Q: The target is the arabinose operon regulatory protein from Enterobacterales: MIEACQYVTNHLASEVKIEEVARHVCLSPSRLAHLFREQMGVNLLRWREDQRVIRAKLLLQTTQEPIASVGREVGYDDQLYFSRVFRKRVGVSPSDFRRRNQDAHDSLAAQTAWPLARSAIS

The starting design is an 81-residue minibinder: AEEVERAIAALMPPMDGIKAVVDELERQSRAARAAGDDSLPSRRRDAIIPELKKIQHKGVPILQDLHVLLEFARREDAANN

A model of the two together, with the target as the first chain:
């Protein structure tokens, strides 16, 4: 199952079909779909969207790529749509997320800045 | 799961450091371009920037893979409850 997940994360920008992943891990599409939902708790397409958000957060934190470029790299051609999805899933816009993670000299008193990072992981 | 979380946390400061270096070199590159400076030191700096960005591109997949492993570790912990 880890190989299937790695294949998906290596192809986040493109449409990944269940048949393509199943071939990579030597399973039938039906068997892969069943195991994936059983082990990951969501279907492959939902899981891929979750990974796109994680990759976007990493790119925003660790690179200087423009917001539109981050969106395209994780599979969203429309920057406004990417920003909307990101805000819905993360709680802040992509540019606000990046700003909070930079060494912004006067924003260290970030008493309002990190509701998402503390509440999203358990 | 805590060990994987610790690995992710340990890798973020070096990645932040690389980003800070790239940001500064790009600032210097823009200033040199505005001043018409195409000296050898300026060209050497400009050649380093894309190499550092390649390193950033290597680090992001490593962190993503750790997040995937963390998900498996958390599900295994839940299954043992």
């Amino acid at each position: 199952m880890i190989e299937a997940c790695q294949y998906v994360t290596n192809h986040l920008a493109s449409e990944v079909k269940i048949e393509e992943v199943a071939r990579h891990v030597c399973l039938s599409p039906s068997r892969l779909a069943h195991l994936f939902r059983e082990q990951m708790g969501v279907n492959l397409l939902r899981w891929r969207e979750d990974q796109r958000v994680i990759r976007a957060k990493l790119l925003l934190q660790t690179t200087q790529e423009p917001i539109a470029s981050v969106g395209r790299e994780v599979g969203y051609d429309d920057q406004l749509y990417f920003s909307r999805v990101f805000r819905k899933r993360v709680g802040v816009s992509p540019s606000d997320f990046r700003r909070r993670n930079q060494d912004a000299h006067d924003s260290l008193a970030a008493q309002t800045a990190w509701p998402l990072a503390r509440s999203a992981i358990s | 799961a805590e060990e994987v979380e610790r690995a992710i946390a340990a890798l973020m400061p070096p990645m932040d450091g690389i980003k800070a270096v790239v940001d500064e070199l790009e600032r210097q590159s823009r200033a040199a371009r505005a001043a018409g400076d195409d000296s050898l030191p300026s060209r050497r700096r400009d050649a380093i920037i894309p190499e550092l960005k390649k390193i950033q591109h290597k680090g992001v997949p490593i962190l993503q893979d750790l997040h995937v492993l963390l998900e498996f570790a958390r599900r295994e912990d839940a299954a043992n409850n």

Where do they meet?

A: On a mostly helical face of the target. The binder's second helix runs from target T62 and T63, past L58, R55 and W47, to a largely hydrophobic patch formed by M1, I2, C5 and M40. Its first helix lies against target Q61 through Q64. Both chains have a Q64, and the two are easily confused. All structures and binding outcomes here are computed, not measured.

Q: With the starting design as the template, what does M15Q do?

A: Predicted affinity falls sharply. Binder M15, in the first helix, rests against target T62, whereas the glutamine design cannot be placed reliably on the target. A polar amide may be a poor substitute for methionine's hydrophobic packing.

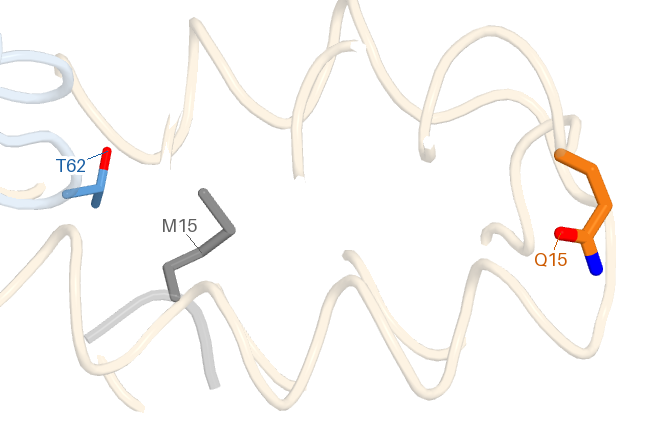
M15Q overlaid on the template's pose near target T62, with the old side chain gray, the new one orange and target residues blue. Only one of the repeated predictions is pictured each time, with dashes for its possible hydrogen bonds; only those that persist from model to model count as bonds in the text.

Q: What about D16N+F72T, one edit in each helix?

A: Predicted affinity is far lower. In the template, D16 only grazes target Q61, while F72 sits against target M1, I2, C5 and M40. The edited binder has no dependable placement. Removing a large ring from that hydrophobic patch is the likelier cause, though the edits are not separated.

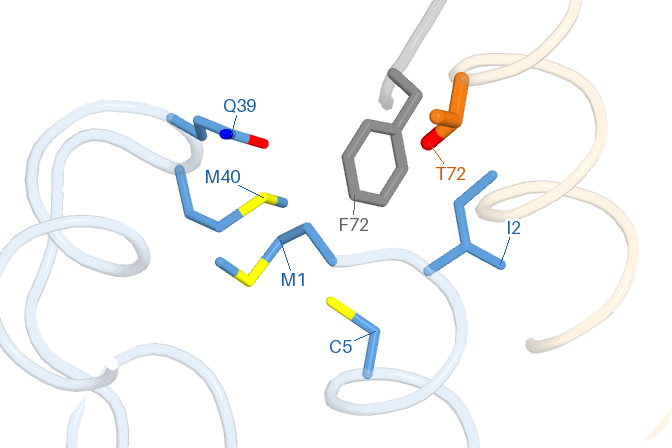
F72T overlaid on the template's pose beside target M1, I2, C5 and M40.

Q: And L69V, in the second helix?

A: Predicted affinity is essentially unchanged. Leucine reaches target I2, and the shorter valine keeps no consistent contact, so this touch seems dispensable. The template retains L69.

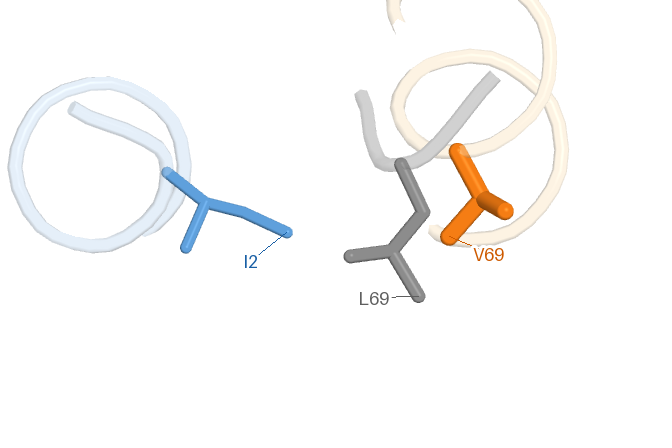
L69V beside target I2.

Q: How does Q64Y fare in the same helix?

A: There is a large fall in predicted affinity. Binder Q64 lies against target T9 and R55 and hydrogen-bonds to target R55 and Q51, including the Q51 backbone. Tyrosine leaves the binding arrangement uncertain. Its bulky ring probably cannot reproduce the geometry of an amide that both donates and accepts hydrogen bonds.

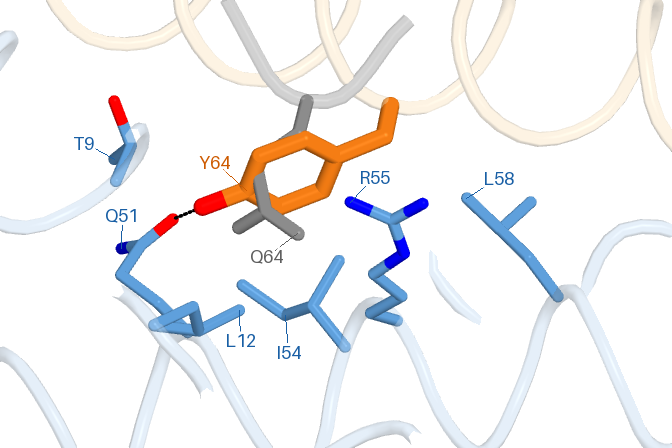
Binder Q64Y among target T9, Q51, I54 and R55.

Q: What happens with E71R+F72Y, farther along?

A: Predicted affinity is lower. Binder E71 contacts target M40 and hydrogen-bonds to target W47; arginine still leans on W47 but trades that bond for a salt bridge with target D50. Binder Y72 gives up phenylalanine's hydrophobic packing and only brushes target Q39 and M40. Either edit could be responsible, and the new salt bridge does not rescue the pair.

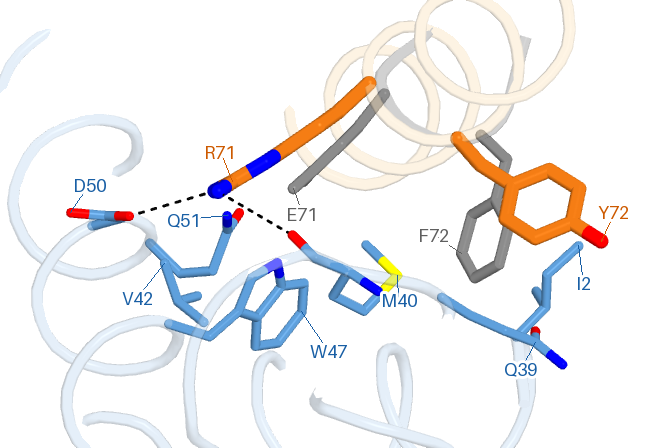
E71R+F72Y with target Q39, M40, W47 and D50.

Q: And K53M+F72N, also in the second helix?

A: Predicted affinity falls a long way, and no trustworthy complex emerges. Binder K53 scarcely reaches target Q64 in the template, so suspicion rests on replacing the well-packed F72 with another small polar residue. The accompanying edit again prevents a firm assignment.

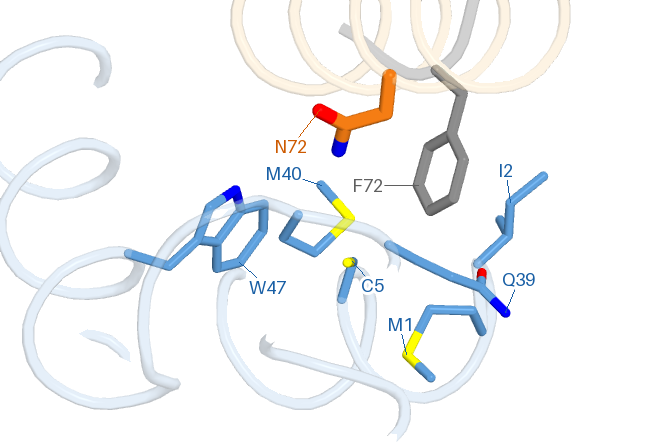
F72N overlaid on the template's pose near target M1, I2, C5 and M40.

Q: What does Q64F give?

A: Lower predicted affinity. The ring fits against target T9, L12, Q51, I54, R55 and L58, but glutamine's hydrogen bonds disappear. Binder E71 gains a bond to target Q51, while binder V68, E71 and F72 lose packing with target W47, M40 and M1, respectively. Both aromatic replacements suggest that extra bulk cannot make up for the amide's polar interactions.

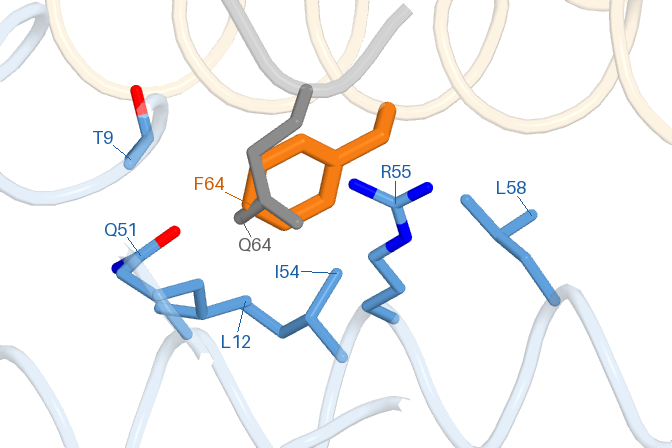
Binder Q64F among target T9, L12, Q51, I54, R55 and L58.

Q: How about F72M?

A: Predicted affinity holds about level. Methionine still contacts target M1, I2 and M40, and binder V68 picks up target C5. This patch apparently accepts a sizeable hydrophobic side chain without requiring a ring. The template keeps F72.

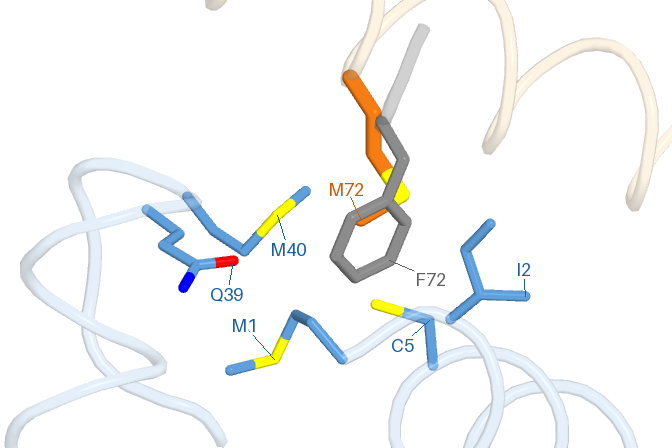
F72M beside target M1, I2, C5 and M40.

Q: And E71S alone?

A: Predicted affinity falls. Serine just skims target M40, losing glutamate's packing and its hydrogen bond to target W47. Position 71 seems to need both reach and an acceptor for the tryptophan's NH, which would also fit the arginine design.

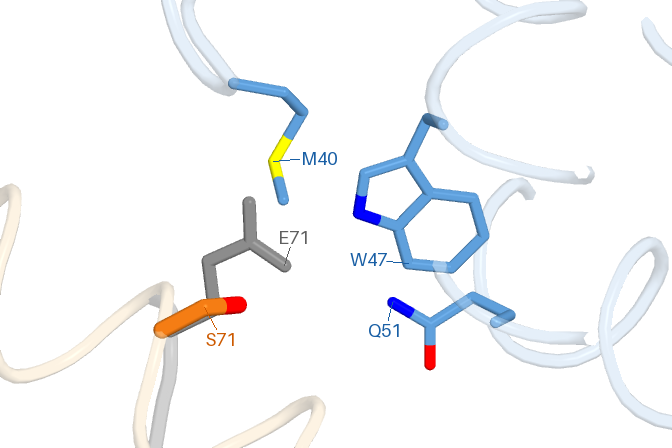
E71S with target M40, W47 and Q51.

Q: Back in the first helix, what does D23S do?

A: It leaves predicted affinity about the same. Aspartate's glancing contact with target Q64 becomes a hydrogen bond. Binder K19 gains a bond to the target Q61 backbone and contact with target Q64, which binder V22 no longer touches. These shifts may offset each other, and the edit is not kept.

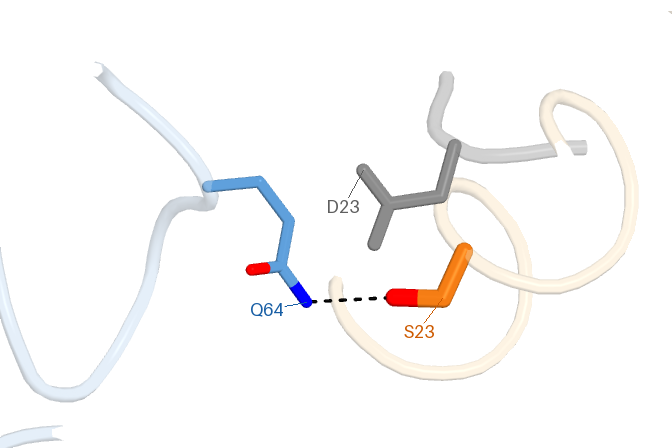
D23S beside target Q64.

Q: What comes of K19Y+V68W?

A: Predicted affinity is much lower. In the template, K19 in the first helix lies along target T62 and T63, and V68 in the second meets target W47. With both aromatics, the binder finds no reliable position. Crowding is plausible, but neither edit can be singled out.

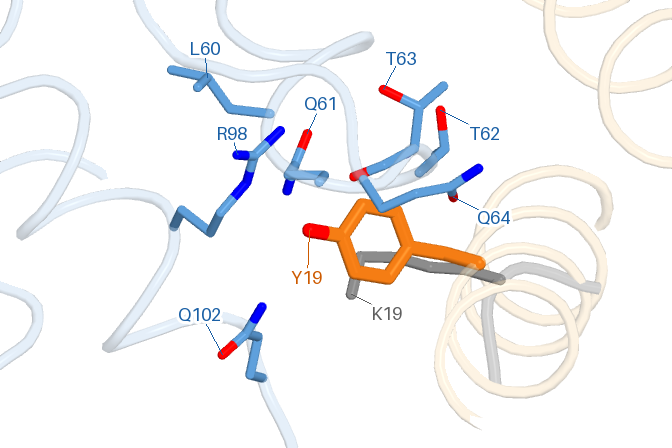
K19Y overlaid on the template's pose near target Q61, T62, T63 and Q64.

Q: And R75F, near the binder's C terminus?

A: Predicted affinity hardly moves. Arginine contacts target Q39 and M40 and hydrogen-bonds to their backbones, while phenylalanine simply rests on Q39. Those bonds may add little because water competes for them at the interface's edge. The starting design remains the template.

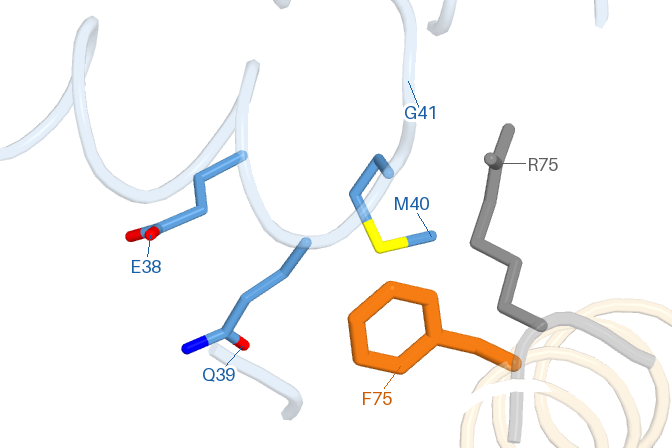
R75F beside target E38, Q39, M40 and G41.

Q: How does A9E+H67Y fare?

A: Predicted affinity rises, and this design becomes the template. Position 9, in the first helix, has no persistent target contact before or after. In the second helix, H67 rests on target I54, whereas Y67 only grazes target L58. Binder M12 also gains contact with target W114. These contacts do not clearly explain the rise or show which edit matters.

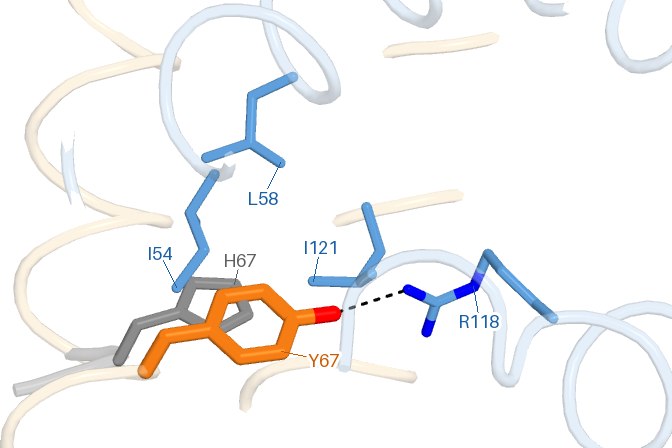
H67Y with target I54, L58, R118 and I121.

Q: What about D16Y on that template?

A: Predicted affinity is higher, so the edit is carried forward. In this template D16 lies against target H105 and W114. Tyrosine keeps H105 and adds packing and a hydrogen bond with target Q61, although binder M12 loses contact with target T62 and W114. A ring bearing a hydroxyl plausibly suits this spot by offering both surface and a polar partner.

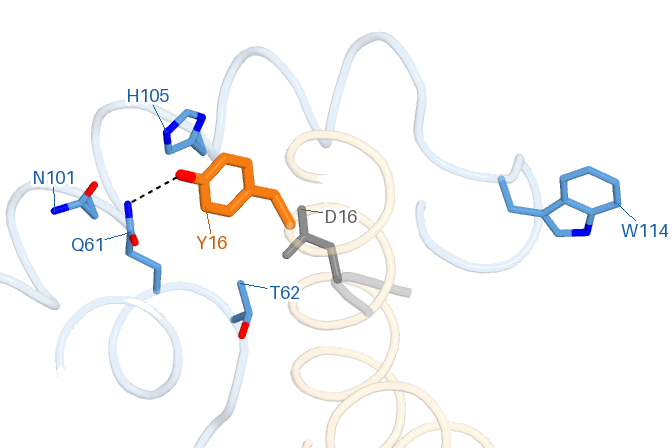
D16Y near target Q61, H105 and W114.

Q: And P61N, in the second helix?

A: Predicted affinity rises, and N61 joins the template. Proline makes only faint contact with target R55, while asparagine hydrogen-bonds to it. Binder H57 gains a bond to target E73, and first-helix contacts rearrange around target Q61 and Q64. The new bonds may help, as may removing a proline, which lacks the backbone NH used in helical hydrogen bonding.

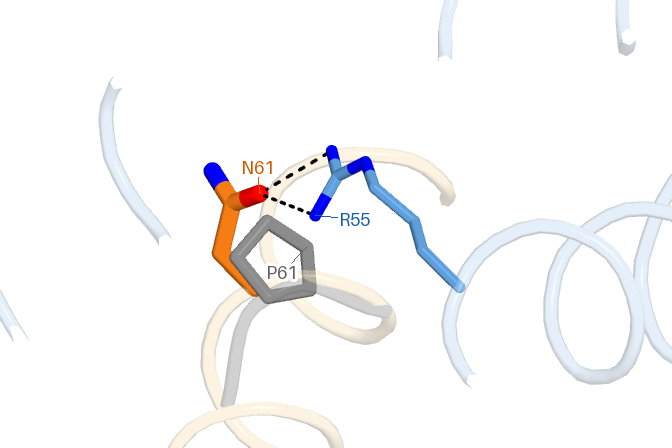
P61N beside target R55.

Q: What does R44I do, earlier in that helix?

A: Predicted affinity stays much the same. Neither side chain holds a contact with the target, which fits the outcome. Binder Y16 gains contact with target L108 to no evident benefit, and the template keeps R44.

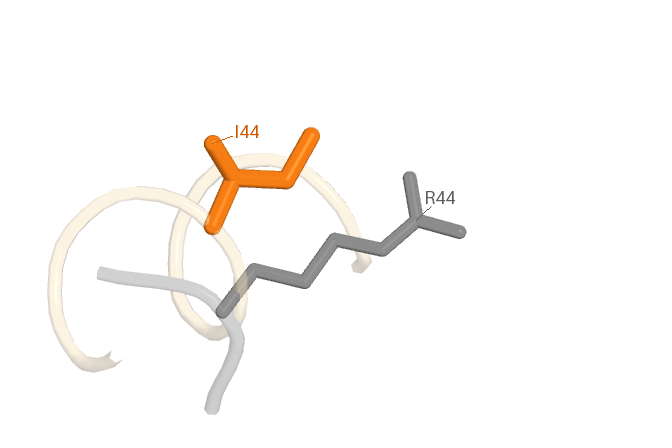
R44I, with no target residue near enough to be drawn.

Q: And D23N?

A: There is no real change in predicted affinity. In the current template, D23 touches and hydrogen-bonds to target Q64; asparagine keeps only the touch. As with serine, a bond here seems to matter little. D23 stays.

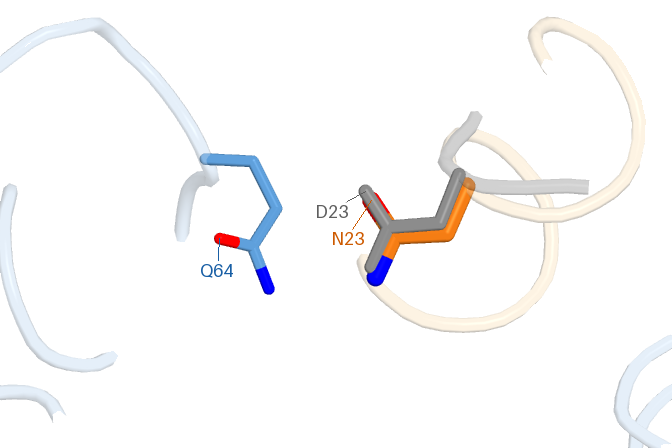
D23N beside target Q64.

Q: How about Q56H, in the second helix?

A: Predicted affinity is lower, so Q56 stays. Glutamine bonds to the target T62 backbone and lies against target T63. Histidine keeps that bond and adds packing and another bond with T62, but leaves T63. Binder M12 and D23 lose packing with target Q61 and Q64, and binder K19 loses a bond to target Q102. The stiffer ring may fit locally at the first helix's expense.

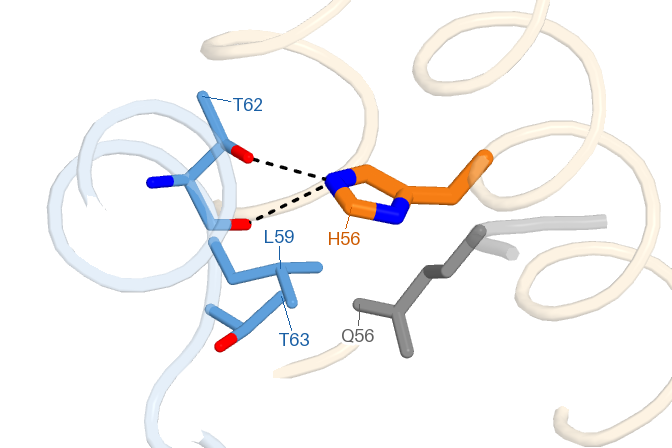
Q56H with target L59, T62 and T63.

Q: And V60I+L63F, in the same helix?

A: Predicted affinity falls, and the pair is not kept. Position 60 still meets target R55, L58 and L59, and position 63 still meets target L58. However, binder M12 loses target Q61, and binder K19 and D23 lose their bonds to target Q102 and Q64. Added bulk at either position may nudge the first helix away.

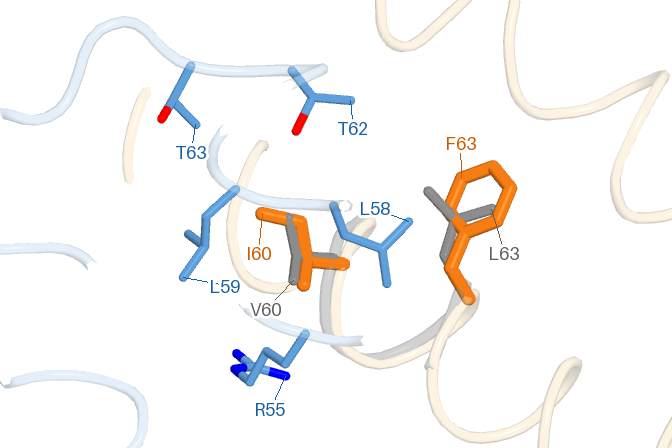
V60I+L63F beside target R55, L58 and L59.

Q: Which design is best overall?

A: The one carrying A9E+D16Y+P61N+H67Y. Its predicted affinity is far higher than the starting design's, and its interface is modelled with confidence. Its sequence is: AEEVERAIEALMPPMYGIKAVVDELERQSRAARAAGDDSLPSRRRDAIIPELKKIQHKGVNILQDLYVLLEFARREDAANN

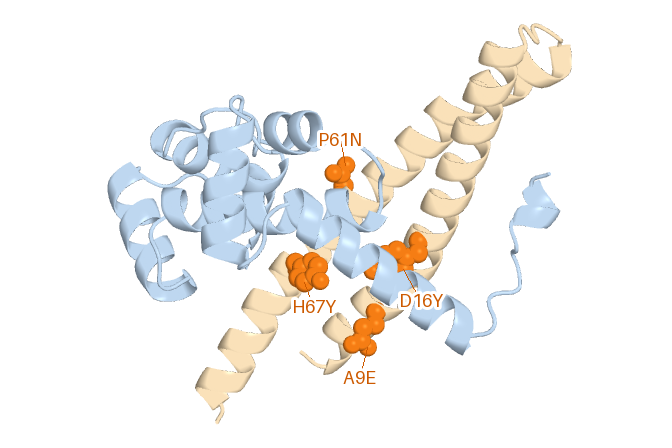
The final complex, with the target pale blue, the binder pale orange and side chains that differ from the start as orange spheres.

Q: What does this target want from a binder?

A: The predictions favor a second helix that combines hydrophobic packing with well-placed hydrogen bonds. That means binder Q64 against target Q51 and R55, binder E71 at target W47, and phenylalanine or methionine at binder position 72 for the patch around target I2 and M40. Binder Q56 reaches the target T62 backbone, N61 bonds to target R55, and the moderately sized V60 and L63 cover target L58.

In the first helix, they favor M15 against target T62 and Y16 against target Q61 and H105. Binder Y67, which contacts target I54 and L58 in the final complex, is supported only together with E9. Binder positions 23, 44, 69 and 75 tolerate the replacements tried.

The predictions disfavor aromatics at binder position 64, glutamine at 15, serine at 71 and histidine at 56. Paired edits also caution against small polar residues at 72 and extra bulk at 19 and 68 or at 60 and 63, where a larger side chain may cost contacts elsewhere.